# A helical minibinder against a DUF3221 domain: methionines among charges

The chemical problem at this site was one of mixed character. Two methionines and several aliphatic side chains lay among aspartates, asparagines and an arginine, mostly on loops. A binder had to cover the greasy parts without stranding the charged and polar groups beside them.

The target was a DUF3221 domain-containing protein from Bacteroidales: MKRILLPVVCCLLLAGCSSSGNRSSKGTVVDANMNTVMIVDAAGDTLSFSTVDADRSGLDGLMIGDIVEVSYAGEYVPGIAAVKLSSAE

The starting design was a 92-residue minibinder: SEERRRRREVARELSRRLWRLYEEVRGGGADEEEYERVSNEIRRLVEEALRAIPGAEELRAELRAVEAEPDFRERLAGYFDVANEVVRRLLQ

Computed backbone of the complex, before any changes:
Amino acid sequence: MKRILLPVVCCLLLAGCSSSGNRSSKGTVVDANMNTVMIVDAAGDTLSFSTVDADRSGLDGLMIGDIVEVSYAGEYVPGIAAVKLSSAE
Amino acid sequence: SEERRRRREVARELSRRLWRLYEEVRGGGADEEEYERVSNEIRRLVEEALRAIPGAEELRAELRAVEAEPDFRERLAGYFDVANEVVRRLLQ
């Protein structure tokens, strides 16, 4: 039963994530400038974030092709403010 | 290809430098002198990177247009915009 195994794995992973209340998305950067970033995630969805107020300490530069993790508070909407950017390579 | 790898490395170095320069100015404490210092550094980096892009006359024209902007805040924003375009072009 493949479906049953996926929920168990997710629960174990969530134990670490529940401490902050933030959500995160991981993807490949397809566009970026001084104050925005767009990524494509594993599902093929394009997500866009404002980086104006983001903690950038987890990265050393940002360019197209980078694999990054973007954390944000609340439910994703296009242009939501990123809380933190980090390398996800 | 080796050319693609070299262009990607130039783009990487430029992106790192832009990232650090942006941090110097986004904190809200920078004065006009700091804006001018950062603008001058971005111009230098862009001019250096453009040597790796043959036939980049449109980007050179954009750089000259930014240099002519009299408002130092708008000029700095313009330098970042041109620099990001150079990164994109290098990665094509």
């Amino acid at each position: 039963m493949k479906r049953i195994l996926l929920p168990v794995v997710c629960c174990l992973l969530l134990a670490g994530c529940s401490s902050s209340g933030n959500r995160s998305s991981k993807g490949t950067v397809v566009d970026a400038n001084m104050n925005t970033v767009m990524i494509v995630d594993a599902a093929g969805d394009t997500l866009s974030f404002s980086t104006v107020d983001a903690d950038r300490s987890g990265l050393d530069g940002l360019m197209i092709g980078d694999i990054v993790e973007v954390s944000y508070a609340g439910e994703y909407v296009p242009g939501i403010a990123a809380v933190k950017l980090s390398s996800a390579e | 290809s080796e050319e693609r790898r070299r262009r990607r490395e130039v783009a990487r170095e430029l992106s790192r430098r832009l990232w650090r320069l942006y941090e110097e100015v986004r904190g809200g404490g920078a004065d006009e002198e700091e804006y001018e210092r950062v603008s001058n550094e971005i111009r230098r980096l862009v001019e250096e990177a453009l040597r790796a892009i043959p036939g980049a006359e449109e980007l050179r024209a954009e750089l000259r247009a930014v240099e002519a902007e009299p408002d130092f805040r708008e000029r700095l924003a313009g330098y970042f915009d041109v620099a990001n375009e150079v990164v994109r072009r290098l990665l094509q």

Nothing was measured in the lab; all structures and binding outcomes were computational predictions.

The binder presented helices 1 and 4. On helix 1, R8, R12 and S15 gathered around target M63, W19 lay across target R56, L59, G61, L62 and L85, and Y22 met target M34. From helix 4, F80 reached target M34 and L91 reached target M63. Binder R12, R16, E23 and R88 formed salt bridges with target D66, D60, R56 and D31, respectively.

Every replacement was made in the binder. Each mutant was built on, and compared with, the best design up to that point, which we call the baseline.

## G27P/N84S

Per the run, G27P/N84S appeared to boost predicted binding. Loop position 27 had no steady contact with the target as either glycine or proline, and S84 on helix 4 rested against target N33 just as the asparagine had. Proline may have stiffened the loop, but the contacts did not explain the gain. This mutant became the baseline.

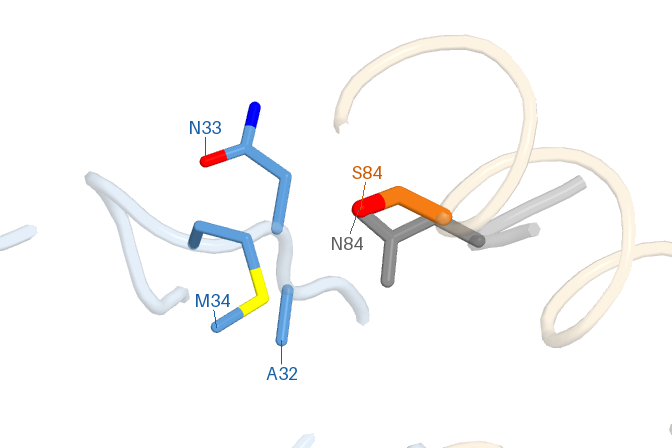
N84S beside target A32, N33 and M34, with the old side chain gray, the new one orange and the target's residues blue. The close-ups each come from a single predicted structure, whose polar contacts are dashed; the discussion ignores those that don't recur across predictions.

## R8Q/R12M/L18R

Under R8Q/R12M/L18R, predicted binding was far worse, and the binder settled in a different pose. Before, both arginines had lain against target M63, R12 had paired with target D66, and L18 had covered target M34. Now Q8 met target V40, M12 met target V30 and I64, and R18 made a salt bridge to target D31 and a hydrogen bond to N33. The new contacts apparently did not make up for leaving the methionines. The baseline stayed.

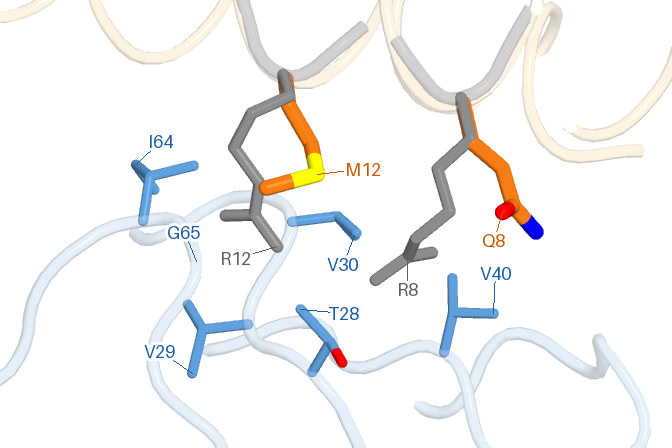
R12M and R8Q, with the old binder laid onto the new pose, near target V30, V40 and I64.

## L91I

In silico, L91I lowered affinity for the target. Leucine on helix 4 had touched target M63, while isoleucine touched both M63 and I64, so a wider reach was no guarantee of improvement. Isoleucine branches close to the backbone and may have fitted this helical position less comfortably. The leucine was retained.

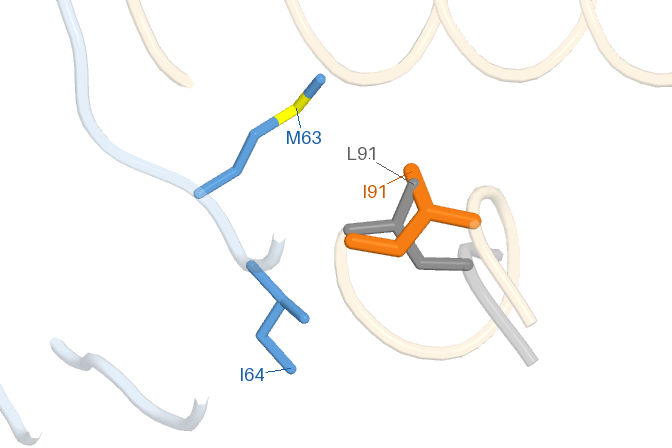
L91I next to target M63 and I64.

## R12I/R88Y

Per the run, R12I/R88Y appeared to compromise binding severely, and the model could no longer place the binder reliably. R12 had lain along target M63 and paired with D66. R88 had paired with target D31 and hydrogen-bonded to the backbone of A32. Neither new side chain carried a charge, so the lost salt bridges were a plausible cause. The mutant was dropped.

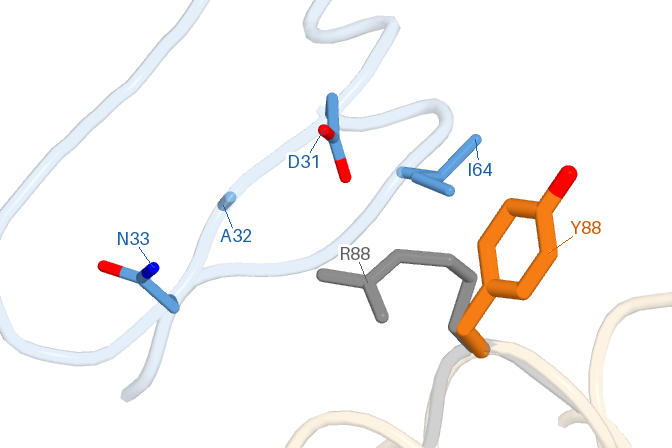
R88Y, laid onto the earlier design's pose, near target D31, A32, N33 and I64.

## E23R/L91Y

Under E23R/L91Y, binding was expected to be much worse, with no dependable pose. E23 had only grazed target R56 in this baseline, but arginine there would bring like charges together. Tyrosine also put a large ring where leucine had met target M63. Either could have been responsible, and neither was kept.

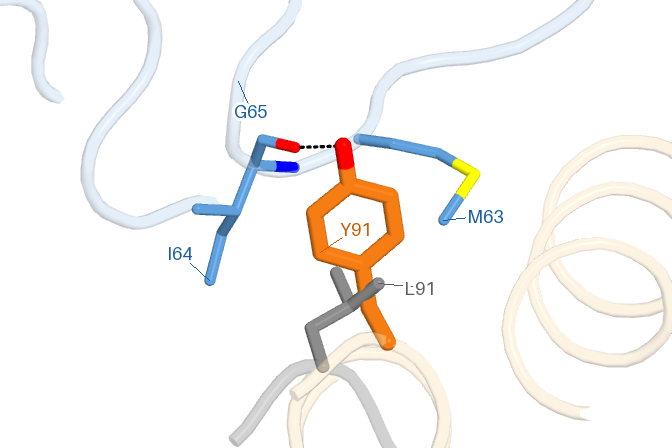
L91Y beside target M63, I64 and G65.

## S15V

In silico, S15V raised affinity for the target. Serine on helix 1 had hydrogen-bonded to the backbone of target L62, whereas valine nestled against target G61 and M63. Binder R88 also lost its hydrogen bond to the backbone of target A32. As a lone replacement, valine could take the credit: a small nonpolar surface seemed to be worth more here than the hydroxyl. This mutant became the baseline.

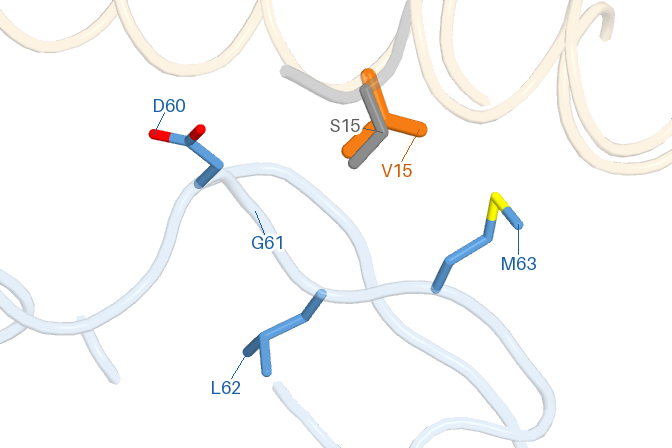
S15V against target D60, G61, L62 and M63.

## R8I/E23Q

Per the run, R8I/E23Q appeared to weaken modelled binding sharply, leaving the pose uncertain. In the new baseline, R8 touched target M63, hydrogen-bonded to the backbone of I64 and paired with D66, while E23 formed a salt bridge with target R56. Both charges went at once, so their contributions could not be separated. The baseline was unchanged.

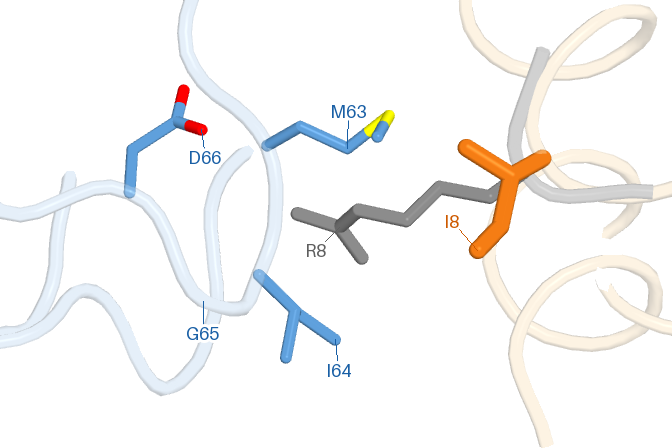
R8I, laid onto the earlier design's pose, near target M63, I64, G65 and D66.

## R26A/F80H

Under R26A/F80H, modelled binding was far worse, and no clear docking emerged. R26 had donated a hydrogen bond to the backbone of target V52, despite sitting near the like charge of target R56. Alanine would remove that repulsion, but also the bond. Histidine meanwhile offered target M34 a more polar ring than F80 had. The pair was set aside.

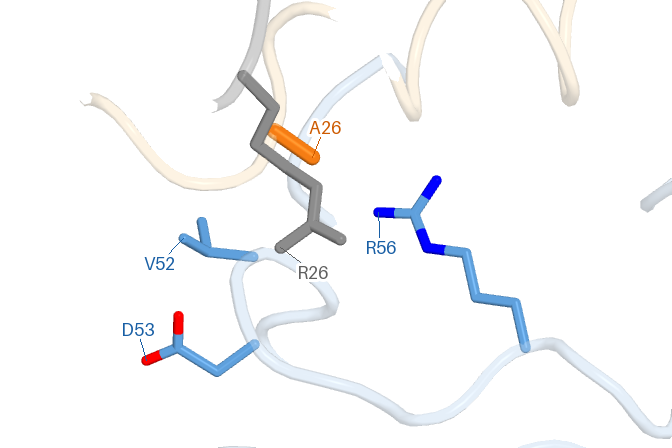
R26A near target V52, D53 and R56.

## A11M/V15I/S84K

In silico, A11M/V15I/S84K greatly lowered affinity, and the binder's position became unreliable. A11 had touched target M63, V15 had touched target G61 and M63, and S84 had just brushed target N33 and M34. Every replacement enlarged a small side chain facing the target, which suggested crowding. None was carried forward.

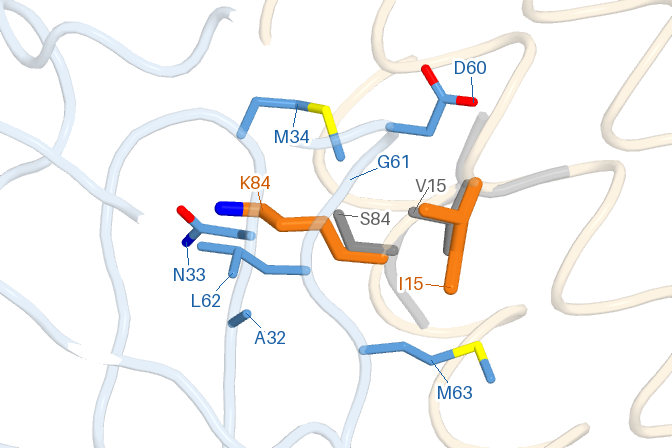
V15I and S84K, laid onto the earlier design's pose, near target N33, M34, G61 and M63.

## L18A/R88L

Per the run, L18A/R88L appeared to damage computed binding badly, with no trustworthy pose. Alanine shortened the side chain that had covered target M34, and leucine could not replace the salt bridge from R88 to target D31. Either loss might have been enough. The baseline stood.

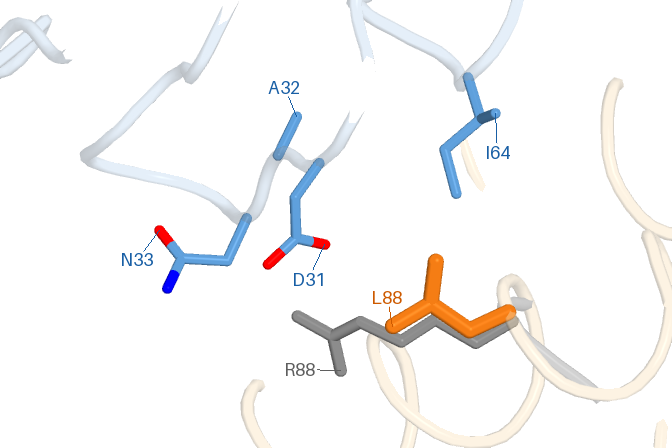
R88L, laid onto the earlier design's pose, beside target D31, A32, N33 and I64.

## R8L/E23N/R26Q

Under R8L/E23N/R26Q, predicted binding fell steeply, and the complex was poorly defined. Three charges disappeared from helix 1: R8 had paired with target D66, E23 had paired with target R56, and R26 had reached the backbone of target V52. Amides can still form hydrogen bonds, but perhaps lacked the charge or length needed at 23 and 26. The mutant was discarded.

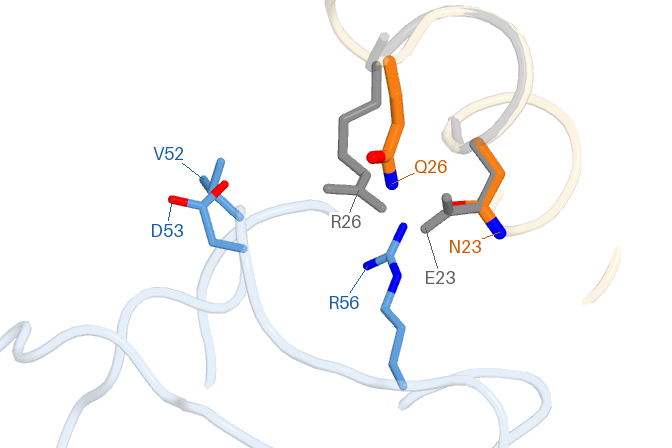
R26Q and E23N, laid onto the earlier design's pose, near target V52, D53 and R56.

## R8K/R88E

In silico, R8K/R88E cut affinity substantially, and the model found no convincing arrangement. Lysine preserved the positive charge that R8 had offered target D66. Glutamate, however, put an acid where R88 had paired with target D31. That reversal was the likelier culprit, although it was not tested alone. Neither replacement was adopted.

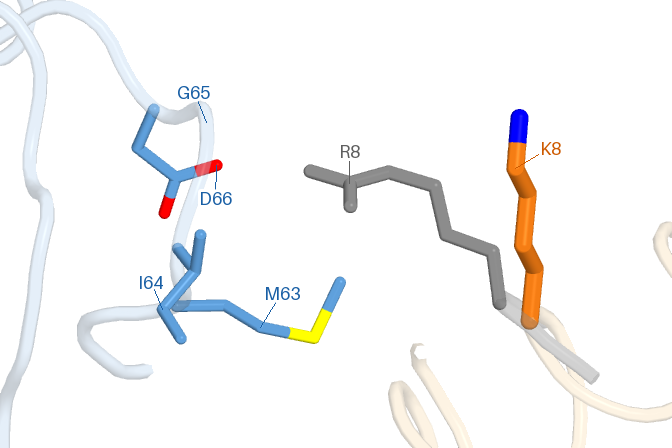
R8K, laid onto the earlier design's pose, near target M63, I64, G65 and D66.

## Y22I/F80L/R88K

Per the run, Y22I/F80L/R88K appeared to impair predicted binding heavily, leaving the docking in doubt. Y22 had lain against target M34 and R56, and F80 against M34 as well. Aromatic rings suit methionine's polarizable sulfur, and both were removed together. That seemed a larger disturbance than lysine at 88, which could in principle still pair with target D31. The baseline remained.

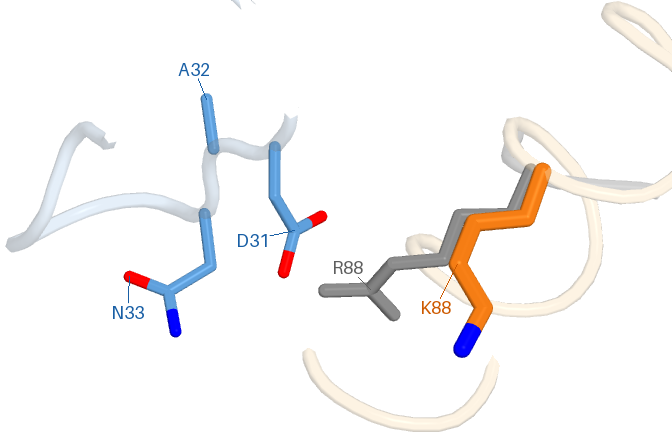
R88K, laid onto the earlier design's pose, beside target D31, A32 and N33.

## L18P/E23Q

Under L18P/E23Q, computed binding was far worse, with no reliable placement. Proline took away the leucine against target M34 and probably distorted helix 1, since it lacks the backbone NH that a helix needs. Glutamine also gave up the salt bridge to target R56. The mutant went no further.

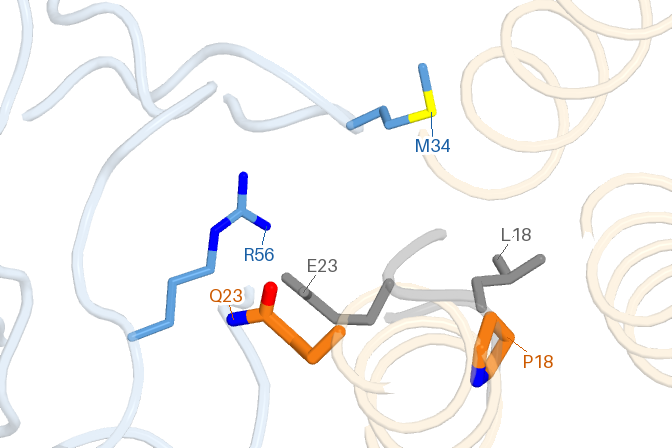
E23Q and L18P near target M34 and R56.

## V15I/L18M

In silico, V15I/L18M reduced affinity drastically, and the pose was again uncertain. Both replacements were conservative: one extra carbon where V15 met target G61 and M63, and a flexible chain where L18 met target M34. Isoleucine at 15 had now appeared in two poor mutants, hinting at a tight space, though it never came alone. The baseline was kept.

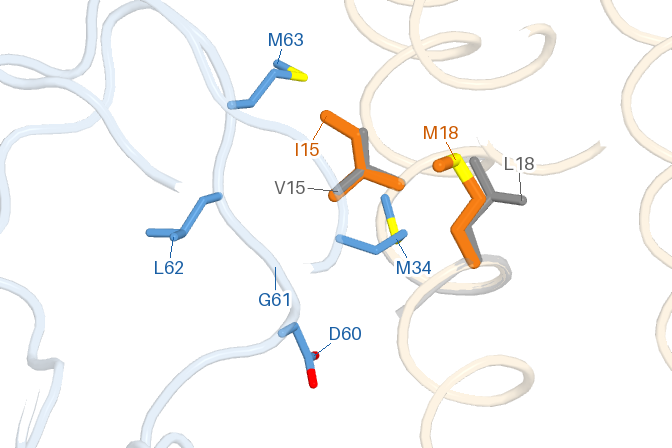
V15I and L18M, laid onto the earlier design's pose, near target M34, G61, L62 and M63.

## E9R/L91Q

Per the run, E9R/L91Q appeared to strengthen modelled binding. Position 9 on helix 1 had no steady target contact before or after. Q91 kept leucine's contact with target M63, reached target I64 and hydrogen-bonded to its backbone, while binder R88 regained its bond to the backbone of target A32.

Unlike the isoleucine and tyrosine tried at 91, glutamine offered a slim chain ending in an amide, plausibly a good match for an exposed loop backbone. Still, R9 might have helped at a distance, given the site's many aspartates. Both entered the baseline.

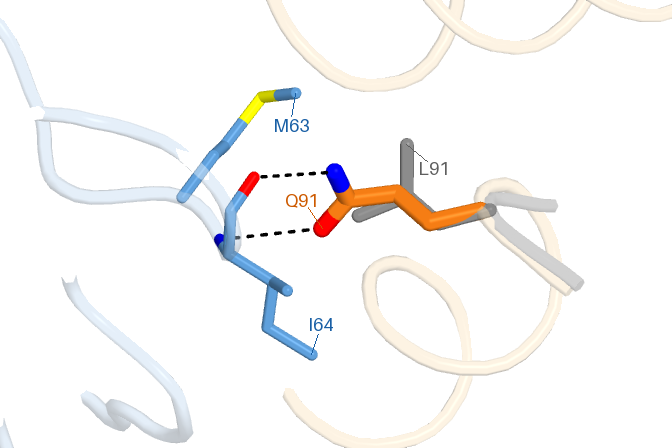
L91Q against target M63 and I64.

## R8K/Y22D

Under R8K/Y22D, predicted binding was essentially unaffected. K8 only skimmed target M63, losing arginine's bonds to target I64 and D66. D22 stayed against target M34 and traded tyrosine's stacking on target R56 for a salt bridge. Binder R26 lost a hydrogen bond to the backbone of target A54, and Q91 lost some contact with target I64. Gains and losses may have cancelled, but neither R8 nor the ring at 22 looked indispensable. The baseline did not change.

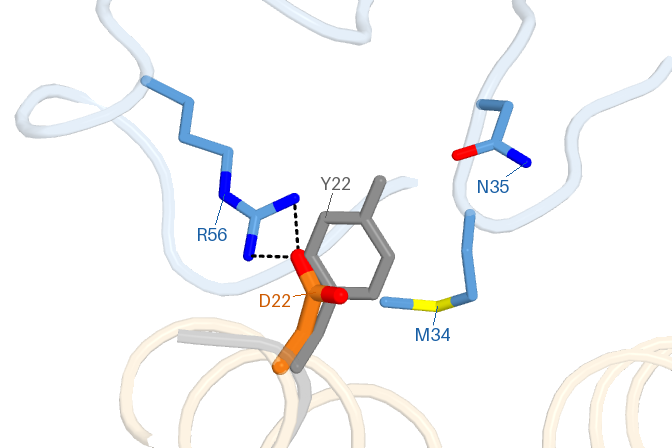
Y22D beside target M34, N35 and R56.

## R8I/Y79L/R88K

In silico, R8I/Y79L/R88K increased affinity for the target. I8 made only glancing contact with target M63 and gave up arginine's polar bonds. Position 79 on helix 4 had no steady target contact either way. K88 kept the salt bridge to target D31, lost the backbone bond to A32 and leaned against target I64. Elsewhere, binder V87 came onto target M63, and binder R16 lost its salt bridge with target D60.

Closer nonpolar contact from helix 4 may have outweighed the polar losses. R8I and R88K had both appeared in poor mutants, which now pointed toward their companions there, although the baseline had also changed. All three replacements were carried forward.

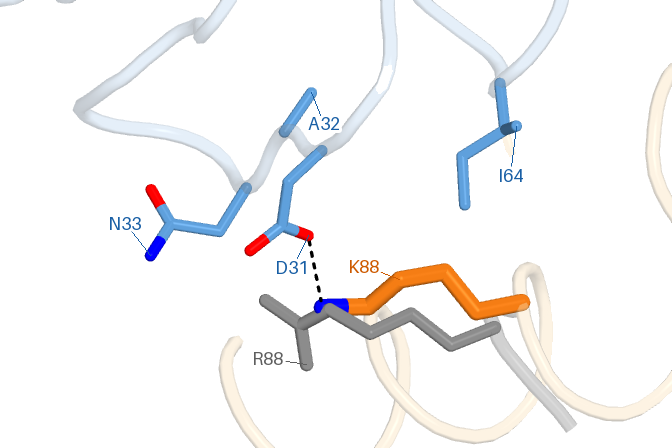
R88K beside target D31, A32, N33 and I64.

## E34V/F72P

Per the run, E34V/F72P appeared to be neutral for predicted binding. Neither binder position, 34 on helix 2 or 72 on helix 4, made steady contact with the target before or after. Binder Y22 lost a hydrogen bond to target N35, with no evident cost. The baseline stayed.

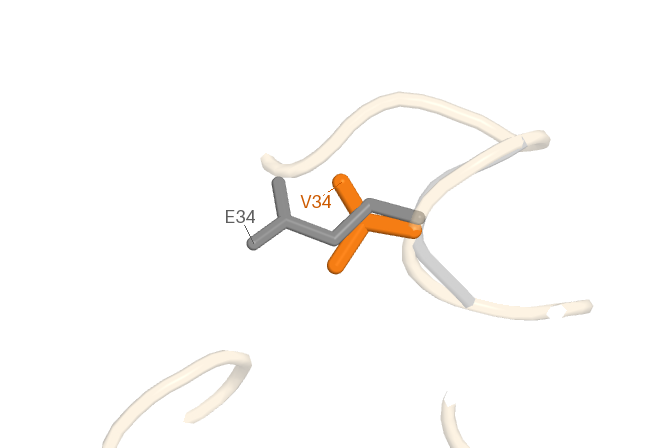
E34V, with no target residue close enough to be drawn.

## What the target wanted

The best design overall carried R8I/E9R/S15V/G27P/Y79L/N84S/R88K/L91Q. It was predicted to bind far better than the starting design, with a confidently modelled interface.

Its sequence was: SEERRRRIRVARELVRRLWRLYEEVRPGGADEEEYERVSNEIRRLVEEALRAIPGAEELRAELRAVEAEPDFRERLAGLFDVASEVVKRLQQ

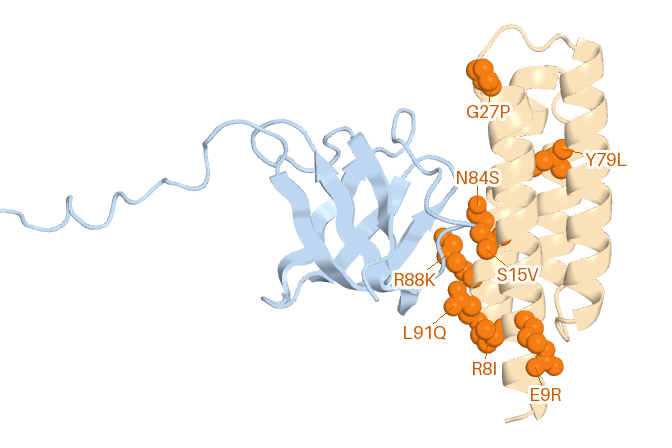
The whole final complex, with the target pale blue, the binder pale orange and the side chains that differ from the start as orange spheres.

The predictions favored close cover for both methionines. Target M63 was surrounded by binder A11, R12, V15, V87 and Q91, and valine at 15 was the one gain isolated by a single replacement. Target M34 was covered by binder L18, Y22 and F80. Every mutant altering 18 or 80 fared poorly, whereas aspartate was tolerated at 22 alongside R8K. Between the methionines, binder W19 spanned target R56 and D60 through L62, but was never varied.

Around that core, the predictions favored complementary charges: binder R12 for target D66, E23 for target R56, and lysine or arginine at 88 for target D31. They also favored side chains able to bond to loop backbone, with binder R26 reaching target V52 and A54, and Q91 reaching target I64. The arginine at binder position 8 could be spared.

The predictions argued against isoleucine at 91 and, less directly, against extra bulk at 11, 15 and 84, proline at 18, thinning the cover over target M34, and removing or reversing the charges at 12, 23, 26 and 88. Those latter warnings came from combined replacements, so they marked likely sensitivities without establishing the cost of any one change.